# Designing a minibinder against Shewanella Cas2

The target is the CRISPR-associated endoribonuclease Cas2 from Shewanella.

Target sequence: MSNHKYQFLICYDIREPRRLQKLQRLLRRHCLKLQASVYLFKGNSQAGESLRQQISQHIDRRQDDVRVYQLSLHCLCEFYGLLPWPKEIFYADLPVFRHQPLIAHAAQAK

Starting binder sequence: SHLYRRGERRTVTIRFPDGREQELTVNLSKNMSEENFEEAERIIEEMRQGKLKRDEMVIVIRNEDGFIVRVIKKRRHRRR

Modelled complex:
């Protein structure tokens, strides 16, 4: 069954501030924020399709770039770049490794 | 495709714009499309050559066996 196995990564670049704020508000209600402009949806297929339709209603196809990547259930996403990673990116259902070893963060959390 | 072989494990050193270096395990899945493989190869080589820009990030997606299935380069925005 597909009750909790539908996952996708949403990456966006919205050119207009009001559209951006509205899309962010939508995504915060339904998704886990992984990084600036990067969100994870996890849910059933009906909820996922509804969210994709709502996303398309918030964008201007001429100016905005929104990409949706469907993820397999036990995939691993690693992020590389200069911007600091928020400490709260550690959600258990989709392991997200940083450049730094997770062992260092686990030791700090004791 | 000649820089990396599918299914082969290599470790490369990548460089960031601030001079920081880090190891990246490159083990591209045999199941990648040619397009995704070539894009992954290109992005990994950009990182190896220190060409990743300050406002860019790279997302490496691995299957549960740890093989890379997708590499995505994305521009980051502080307020977005």
């Amino acid at each position: 069954m597909s009750n909790h196995k539908y996952q996708f990564l949403i990456c966006y670049d919205i050119r207009e501030p009001r559209r951006l704020q509205k899309l962010q508000r939508l995504l915060r209600r339904h998704c886990l924020k992984l990084q600036a402009s990067v969100y994870l949806f996890k849910g059933n297929s009906q909820a996922g399709e509804s969210l994709r339709q709502q996303i398309s209603q918030h964008i201007d196809r001429r100016q905005d770039d929104v990409r949706v990547y469907q993820l397999s259930l036990h995939c691993l996403c690693e992020f590389y770049g200069l911007l600091p990673w928020p400490k709260e990116i550690f959600y258990a259902d989709l392991p997200v490794f940083r450049h730094q070893p997770l062992i260092a963060h686990a030791a700090q959390a004791k | 495709s000649h820089l990396y072989r599918r299914g082969e494990r290599r470790t490369v050193t990548i460089r960031f714009p601030d001079g920081r270096e880090q190891e990246l395990t490159v083990n591209l899945s045999k199941n990648m499309s040619e397009e995704n493989f070539e894009e992954a190869e290109r992005i990994i080589e950009e990182m190896r050559q220190g060409k990743l820009k300050r406002d860019e990030m790279v997302i490496v997606i691995r299957n549960e066996d740890g093989f890379i299935v997708r590499v995505i380069k994305k521009r980051r925005h502080r307020r977005r």

All structures and substitution effects here come from computational prediction, not measurement.

## The binder's strands

Step 1 is Met57Leu/Lys74Ile. Binder Met57, on strand 3, rests against target Gln35. Binder Lys74, on strand 4, touches target Cys11, Ser37 and Val38 and hydrogen-bonds to Ser37 and the Tyr12 backbone. The variant is predicted to bind better and becomes the best design so far. The leucine adds contact with target Phe79, while the isoleucine keeps only Cys11. Nonpolar packing may outweigh the lost hydrogen bonds, though neither substitution can be credited alone.

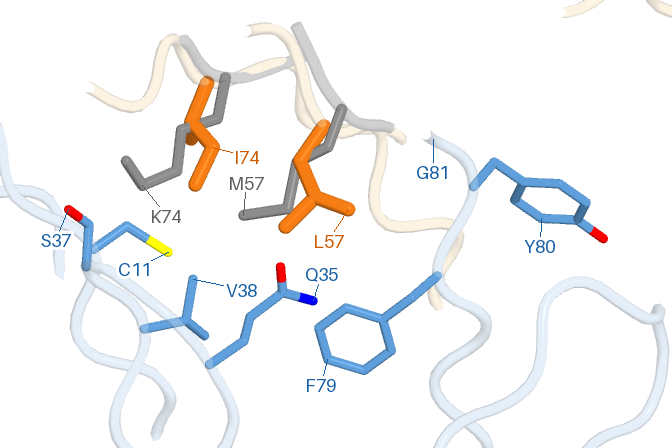
Met57Leu/Lys74Ile, with old side chains gray, new ones orange, and target residues including Cys11, Gln35 and Phe79 blue. Throughout, dashed lines are the polar contacts of just the one model drawn; only those that persist from model to model count as bonds in the text.

Step 2, Gln22Glu, changes a strand 2 residue lying against target Tyr80. It seems to leave predicted affinity intact and is not kept. The glutamate trades that contact for a salt bridge to target Lys87, perhaps an even exchange.

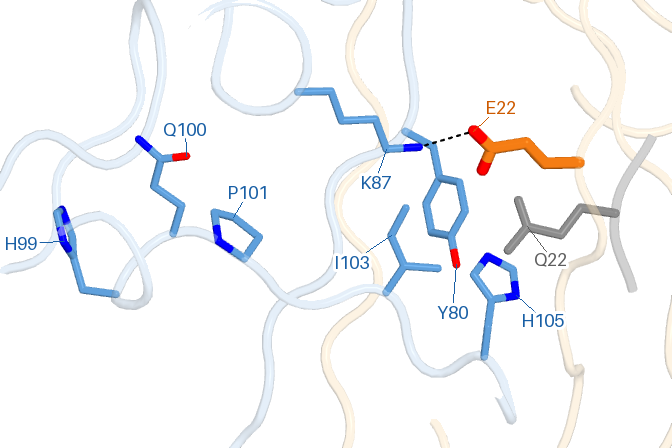
Gln22Glu with target Tyr80, Lys87 and Gln100.

Step 3 is Ile14Val/Ile59Leu. Binder Ile14, on strand 1, touches target Tyr80, and binder Ile59, on strand 3, touches target Leu9 and Phe79. With this pair, affinity is expected to decrease, so both isoleucines stay. The shorter valine hardly reaches Tyr80, and the leucine loses Leu9. Despite new contacts elsewhere, a looser hydrophobic fit at either site could explain the decline.

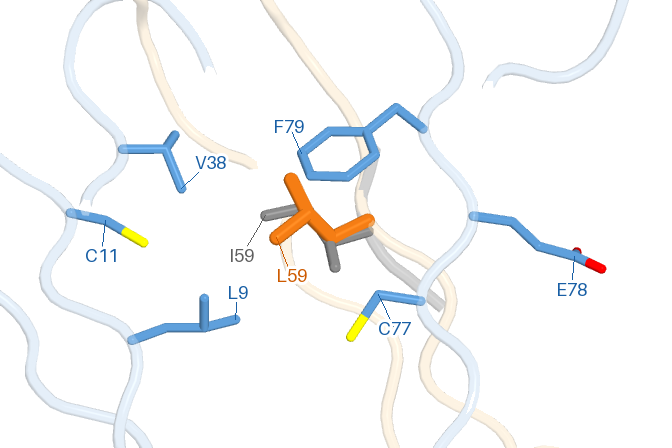
Ile59Leu with target Leu9, Val38 and Phe79.

## The loops and strand 3

Step 4, Arg54Trp/Arg79Ser, replaces two loop arginines. The first touches target Leu82, and the second has no consistent partner. This variant is modelled to bind about as well and is set aside. Neither new residue settles against the target, which suggests that the contact from position 54 is dispensable.

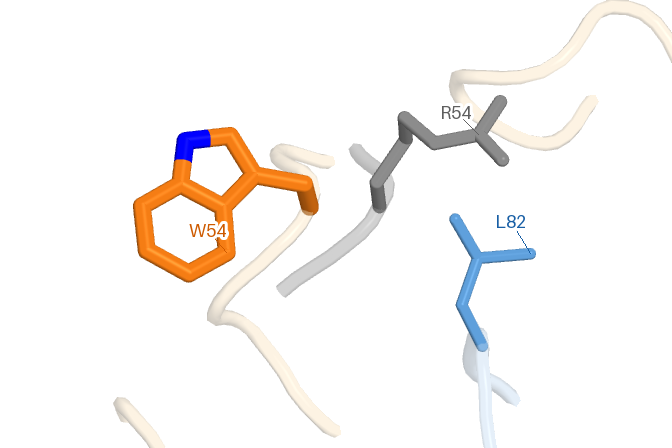
Arg54Trp with target Leu82.

Step 5 is Leu57Tyr/Val60Ile, both on strand 3. Binder Leu57 touches target Gln35 and Phe79, while binder Val60 pairs its backbone with target Glu78 and leans on Tyr80. The pair seems to diminish predicted affinity and is dropped. The isoleucine preserves the valine's contacts. The tyrosine gains target Val38 and a hydrogen bond to the Ala36 backbone but leaves Phe79. That loss is a plausible cause, although extra bulk at position 60 could also matter.

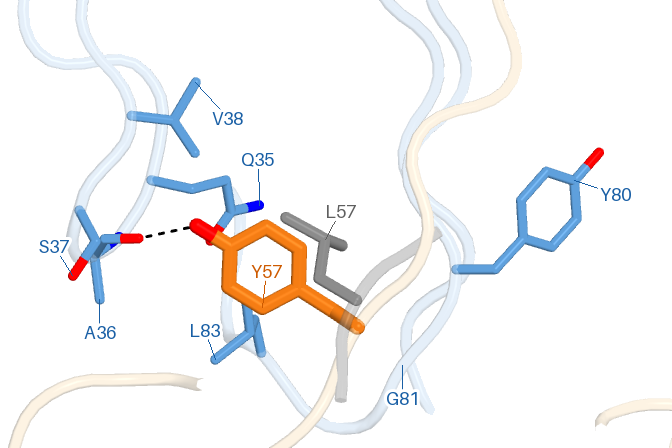
Leu57Tyr with target Gln35, Ala36 and Val38.

Step 6 is Ile61Arg/Arg80Gly. Binder Ile61, on strand 3, sits against target Leu71 and Cys75, while the binder's terminal Arg80 only grazes target Pro17. Here affinity is expected to fall sharply, and the pair is rejected. No reliable bound arrangement emerges, so new contacts cannot be read. A long, charged side chain in a nonpolar patch is the likelier cause, but it is not tested alone.

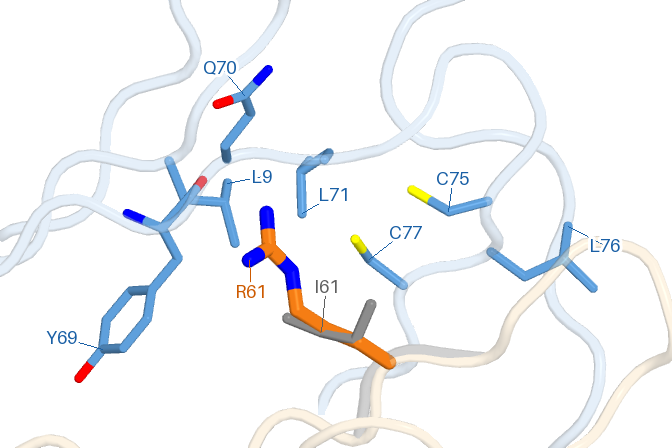
Ile61Arg laid onto the earlier design's pose, with target Leu71, Cys75 and Cys77.

## The C-terminal tail and the strand contacts

Step 7 is Arg76Asp/Arg80Ile. In the binder's tail, Arg76 touches target Ala36 and hydrogen-bonds to the Leu82 backbone, and binder Arg80 brushes target Pro17. Computed binding is about the same, and the best design so far stands. The aspartate hydrogen-bonds to target Ser37 and touches Leu83, while the isoleucine finds no lasting partner. One set of polar contacts appears to stand in for another.

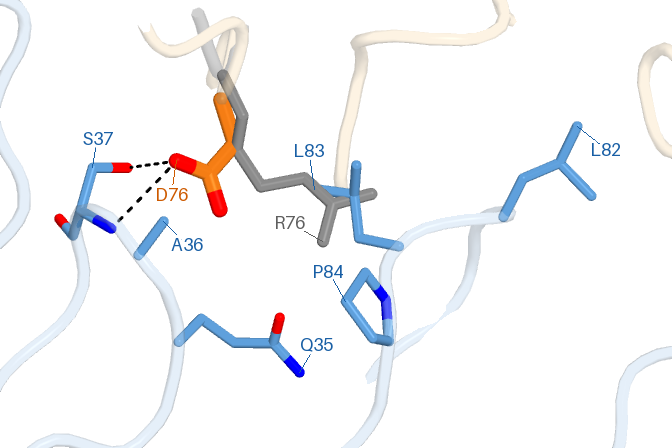
Arg76Asp with target Ala36, Ser37, Leu82 and Leu83.

Step 8 is Phe16Leu/Arg78His. Binder Phe16, on strand 1, lies against target Tyr80 and Gly81, whereas Arg78 in the tail has no stable contact. The pair seems to enhance predicted affinity and is carried forward. The leucine only skims the ring's former partners, but the histidine nestles against target Arg15 and Leu20 and hydrogen-bonds to the Arg15 backbone. Binder Arg76 also gains a hydrogen bond to the target's Ala36 backbone. A better anchored tail may be responsible, although the two substitutions are not separated.

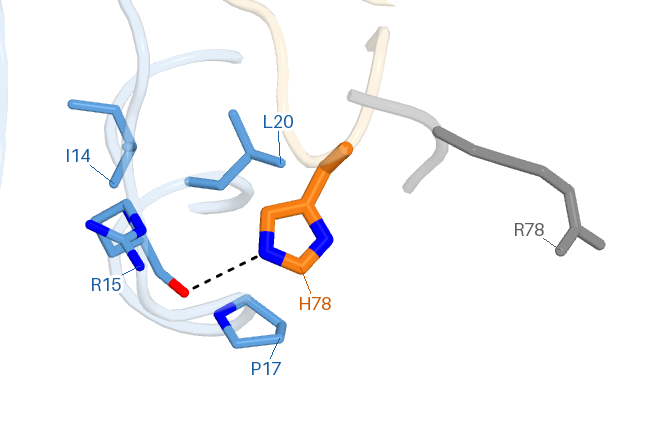
Arg78His with target Arg15, Pro17 and Leu20.

Step 9 is Ile61Gln/Arg79Gln. Binder Ile61 now touches target Leu71 and Cys77, and binder Arg79 lightly meets target Ala36 and Ser37. With these substitutions, affinity is expected to drop steeply, so neither is kept. The binder shifts, its Gln61 retains only Cys77, and its His77 loses hydrogen bonds to target Asp13, although its Gln79 gains bonds to target Asp13 and Ile14. Together with step 6, this suggests that position 61 needs a hydrophobic side chain.

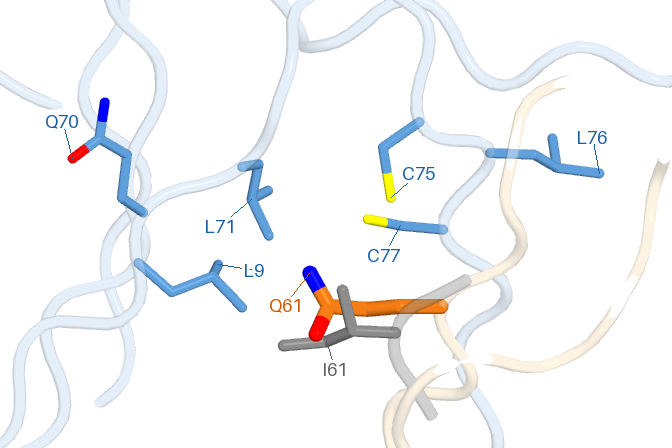
Ile61Gln with target Leu71, Cys75 and Cys77.

## Around target Phe79 to Leu82

Step 10 is Pro17Ala/Glu56Phe. Pro17, in a binder loop, rests on target Gly81 and Leu82, while Glu56 on strand 3 just reaches target Tyr80 and Gly81. The variant is predicted to bind worse and is discarded. The alanine keeps only Leu82, and the phenylalanine remains marginal. The tail also loses contacts, and binder Arg75 approaches the like-charged target Arg15. Losing proline's rigidity may contribute, but the local contacts do not explain the changes in the tail.

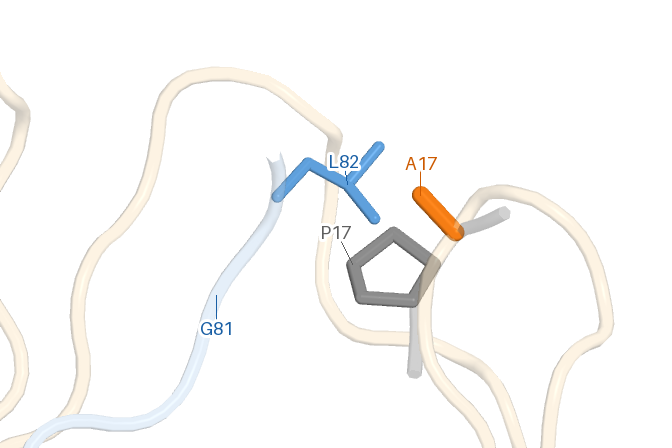
Pro17Ala with target Gly81 and Leu82.

Step 11 tries Gln22Glu on the design that now includes Phe16Leu/Arg78His. The glutamine still lies against target Tyr80. The substitution seems to enhance predicted affinity and joins the best design so far. The glutamate merely grazes target Gln100, without the salt bridge of step 2, so contacts do not explain the gain. The same substitution can evidently fare differently in another sequence background.

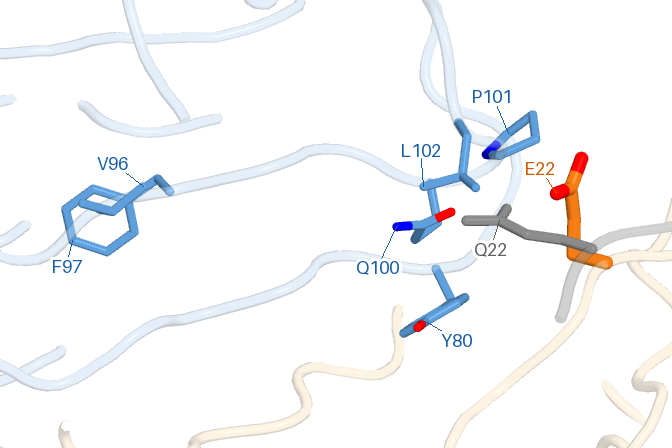
Gln22Glu with target Tyr80, Gln100 and Pro101.

Step 12 is Leu57Asp/Ile74Val, at binder residues that touch target Phe79 and Cys11 respectively. With this pair, affinity is expected to decrease greatly, and it is not adopted. The valine still reaches Cys11, but the aspartate loses Phe79 and makes only glancing contacts, while the tail rearranges. As in step 5, leaving Phe79 accompanies a decline, and placing a charge beside this nonpolar surface probably adds to the cost.

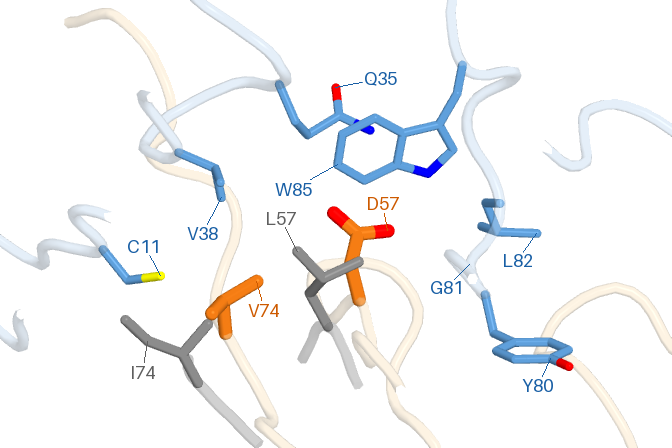
Leu57Asp/Ile74Val with target Cys11, Gln35, Tyr80 and Leu82.

## Strand 4 and the adjoining tail

Step 13 is His77Phe. Binder His77 touches target Asp13 and Arg15 and hydrogen-bonds to Asp13 through both backbone and side chain. The substitution seems to diminish predicted affinity severely, so the histidine stays. The phenylalanine retains only Arg15, and binder Arg76, His78 and Lys73 lose hydrogen bonds too. Its ring lacks histidine's hydrogen-bonding nitrogens, which suggests that the link to Asp13 holds this whole stretch in place.

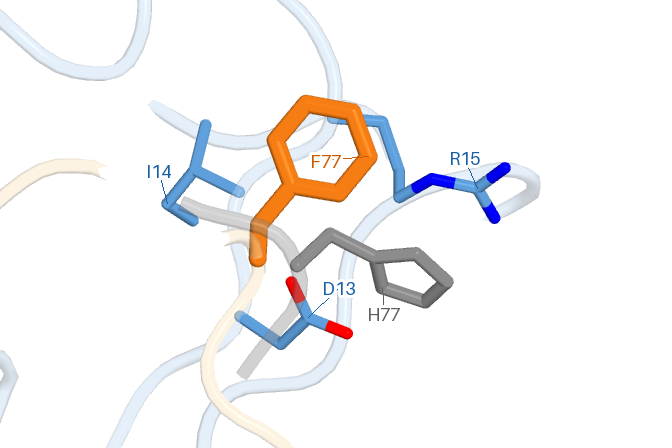
His77Phe with target Asp13, Ile14 and Arg15.

Step 14, Lys73Asp, changes a strand 4 residue whose backbone hydrogen-bonds to target Arg67. With aspartate here, affinity is expected to plunge, and the substitution is rejected. That bond disappears, the binder shifts, and its Ile61 loses target Leu71. Aspartate is a poor strand former and reverses the charge, and either property could unsettle the strand.

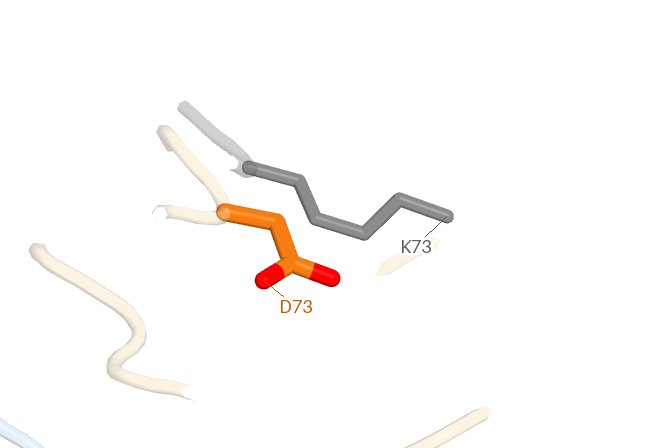
Lys73Asp, with no target residue near enough to be drawn.

Step 15, Lys73Gln, replaces the same lysine, with its backbone bond to target Arg67. The variant is predicted to bind about equally and is not carried forward. Glutamine preserves the bond. A positive charge therefore seems unnecessary here, and the loss in step 14 probably reflects aspartate itself.

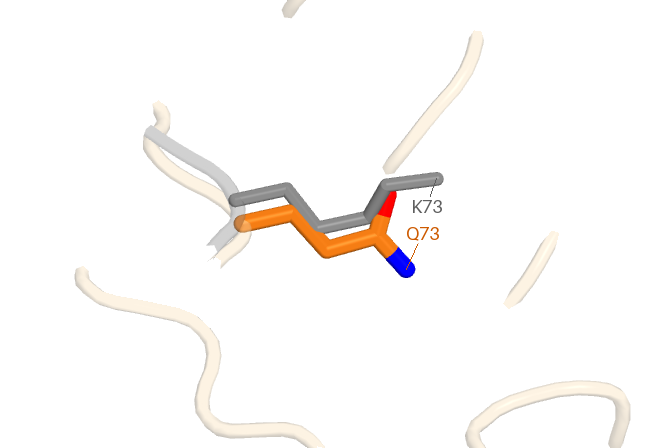
Lys73Gln, with no target residue within drawing range.

Step 16, Ile72Val, shortens a strand 4 side chain lying against target Tyr69. It seems to leave computed affinity largely unchanged, and the isoleucine stays. The valine still meets Tyr69, so a smaller branched side chain apparently suffices, even though binder Ile61 loses touch with target Cys75.

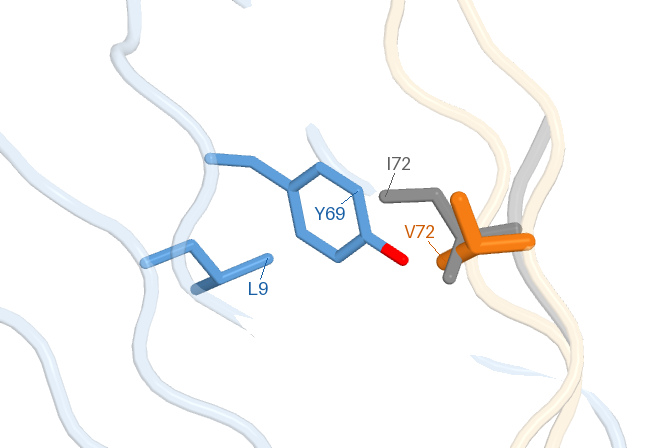
Ile72Val with target Leu9 and Tyr69.

## The whole interface

The best design overall comes from step 11 and carries Phe16Leu/Gln22Glu/Met57Leu/Lys74Ile/Arg78His. It is predicted to bind far better than the starting design, with a confidently modelled interface.

Final binder sequence: SHLYRRGERRTVTIRLPDGREEELTVNLSKNMSEENFEEAERIIEEMRQGKLKRDELVIVIRNEDGFIVRVIKIRRHHRR

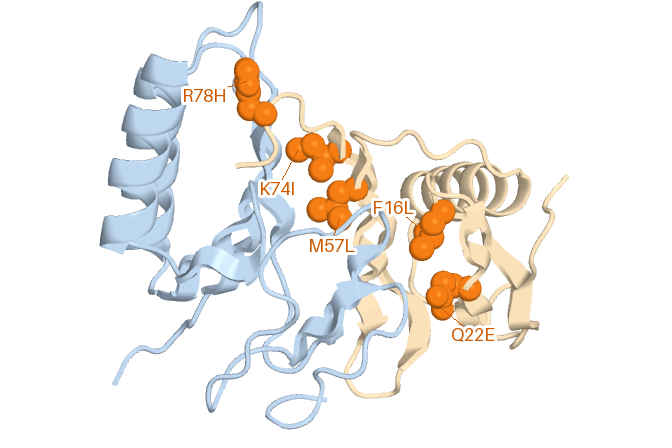
The final complex, with the target pale blue, the binder pale orange, and side chains that differ from the start as orange spheres.

The predictions favor a binder that extends the target's sheet, pairing the backbones of binder positions 58, 60 and 62 with target Tyr80, Glu78 and Leu76. Around this pairing they favor aliphatic side chains: leucine at 57 against target Phe79, isoleucine at 59 against target Leu9 and Phe79, isoleucine at 61 against target Leu71 and Cys77, and isoleucine at 74 against target Cys11. Binder position 72 accepts isoleucine or valine.

In the tail, they favor hydrogen-bonding side chains, above all histidine at 77 for target Asp13. Histidine at 78, tested only alongside leucine at 16, adds a bond to the target's Arg15 backbone. Glutamate at binder position 22 helps only in the later background, while positions 54, 76, 79 and 80 tolerate some change.

The clearest things to avoid in the binder are phenylalanine at 77 and aspartate at 73. Paired substitutions also argue against polar or charged residues at 57 and 61 and, less firmly, against disturbing the binder's Ile14, Pro17 and Ile59.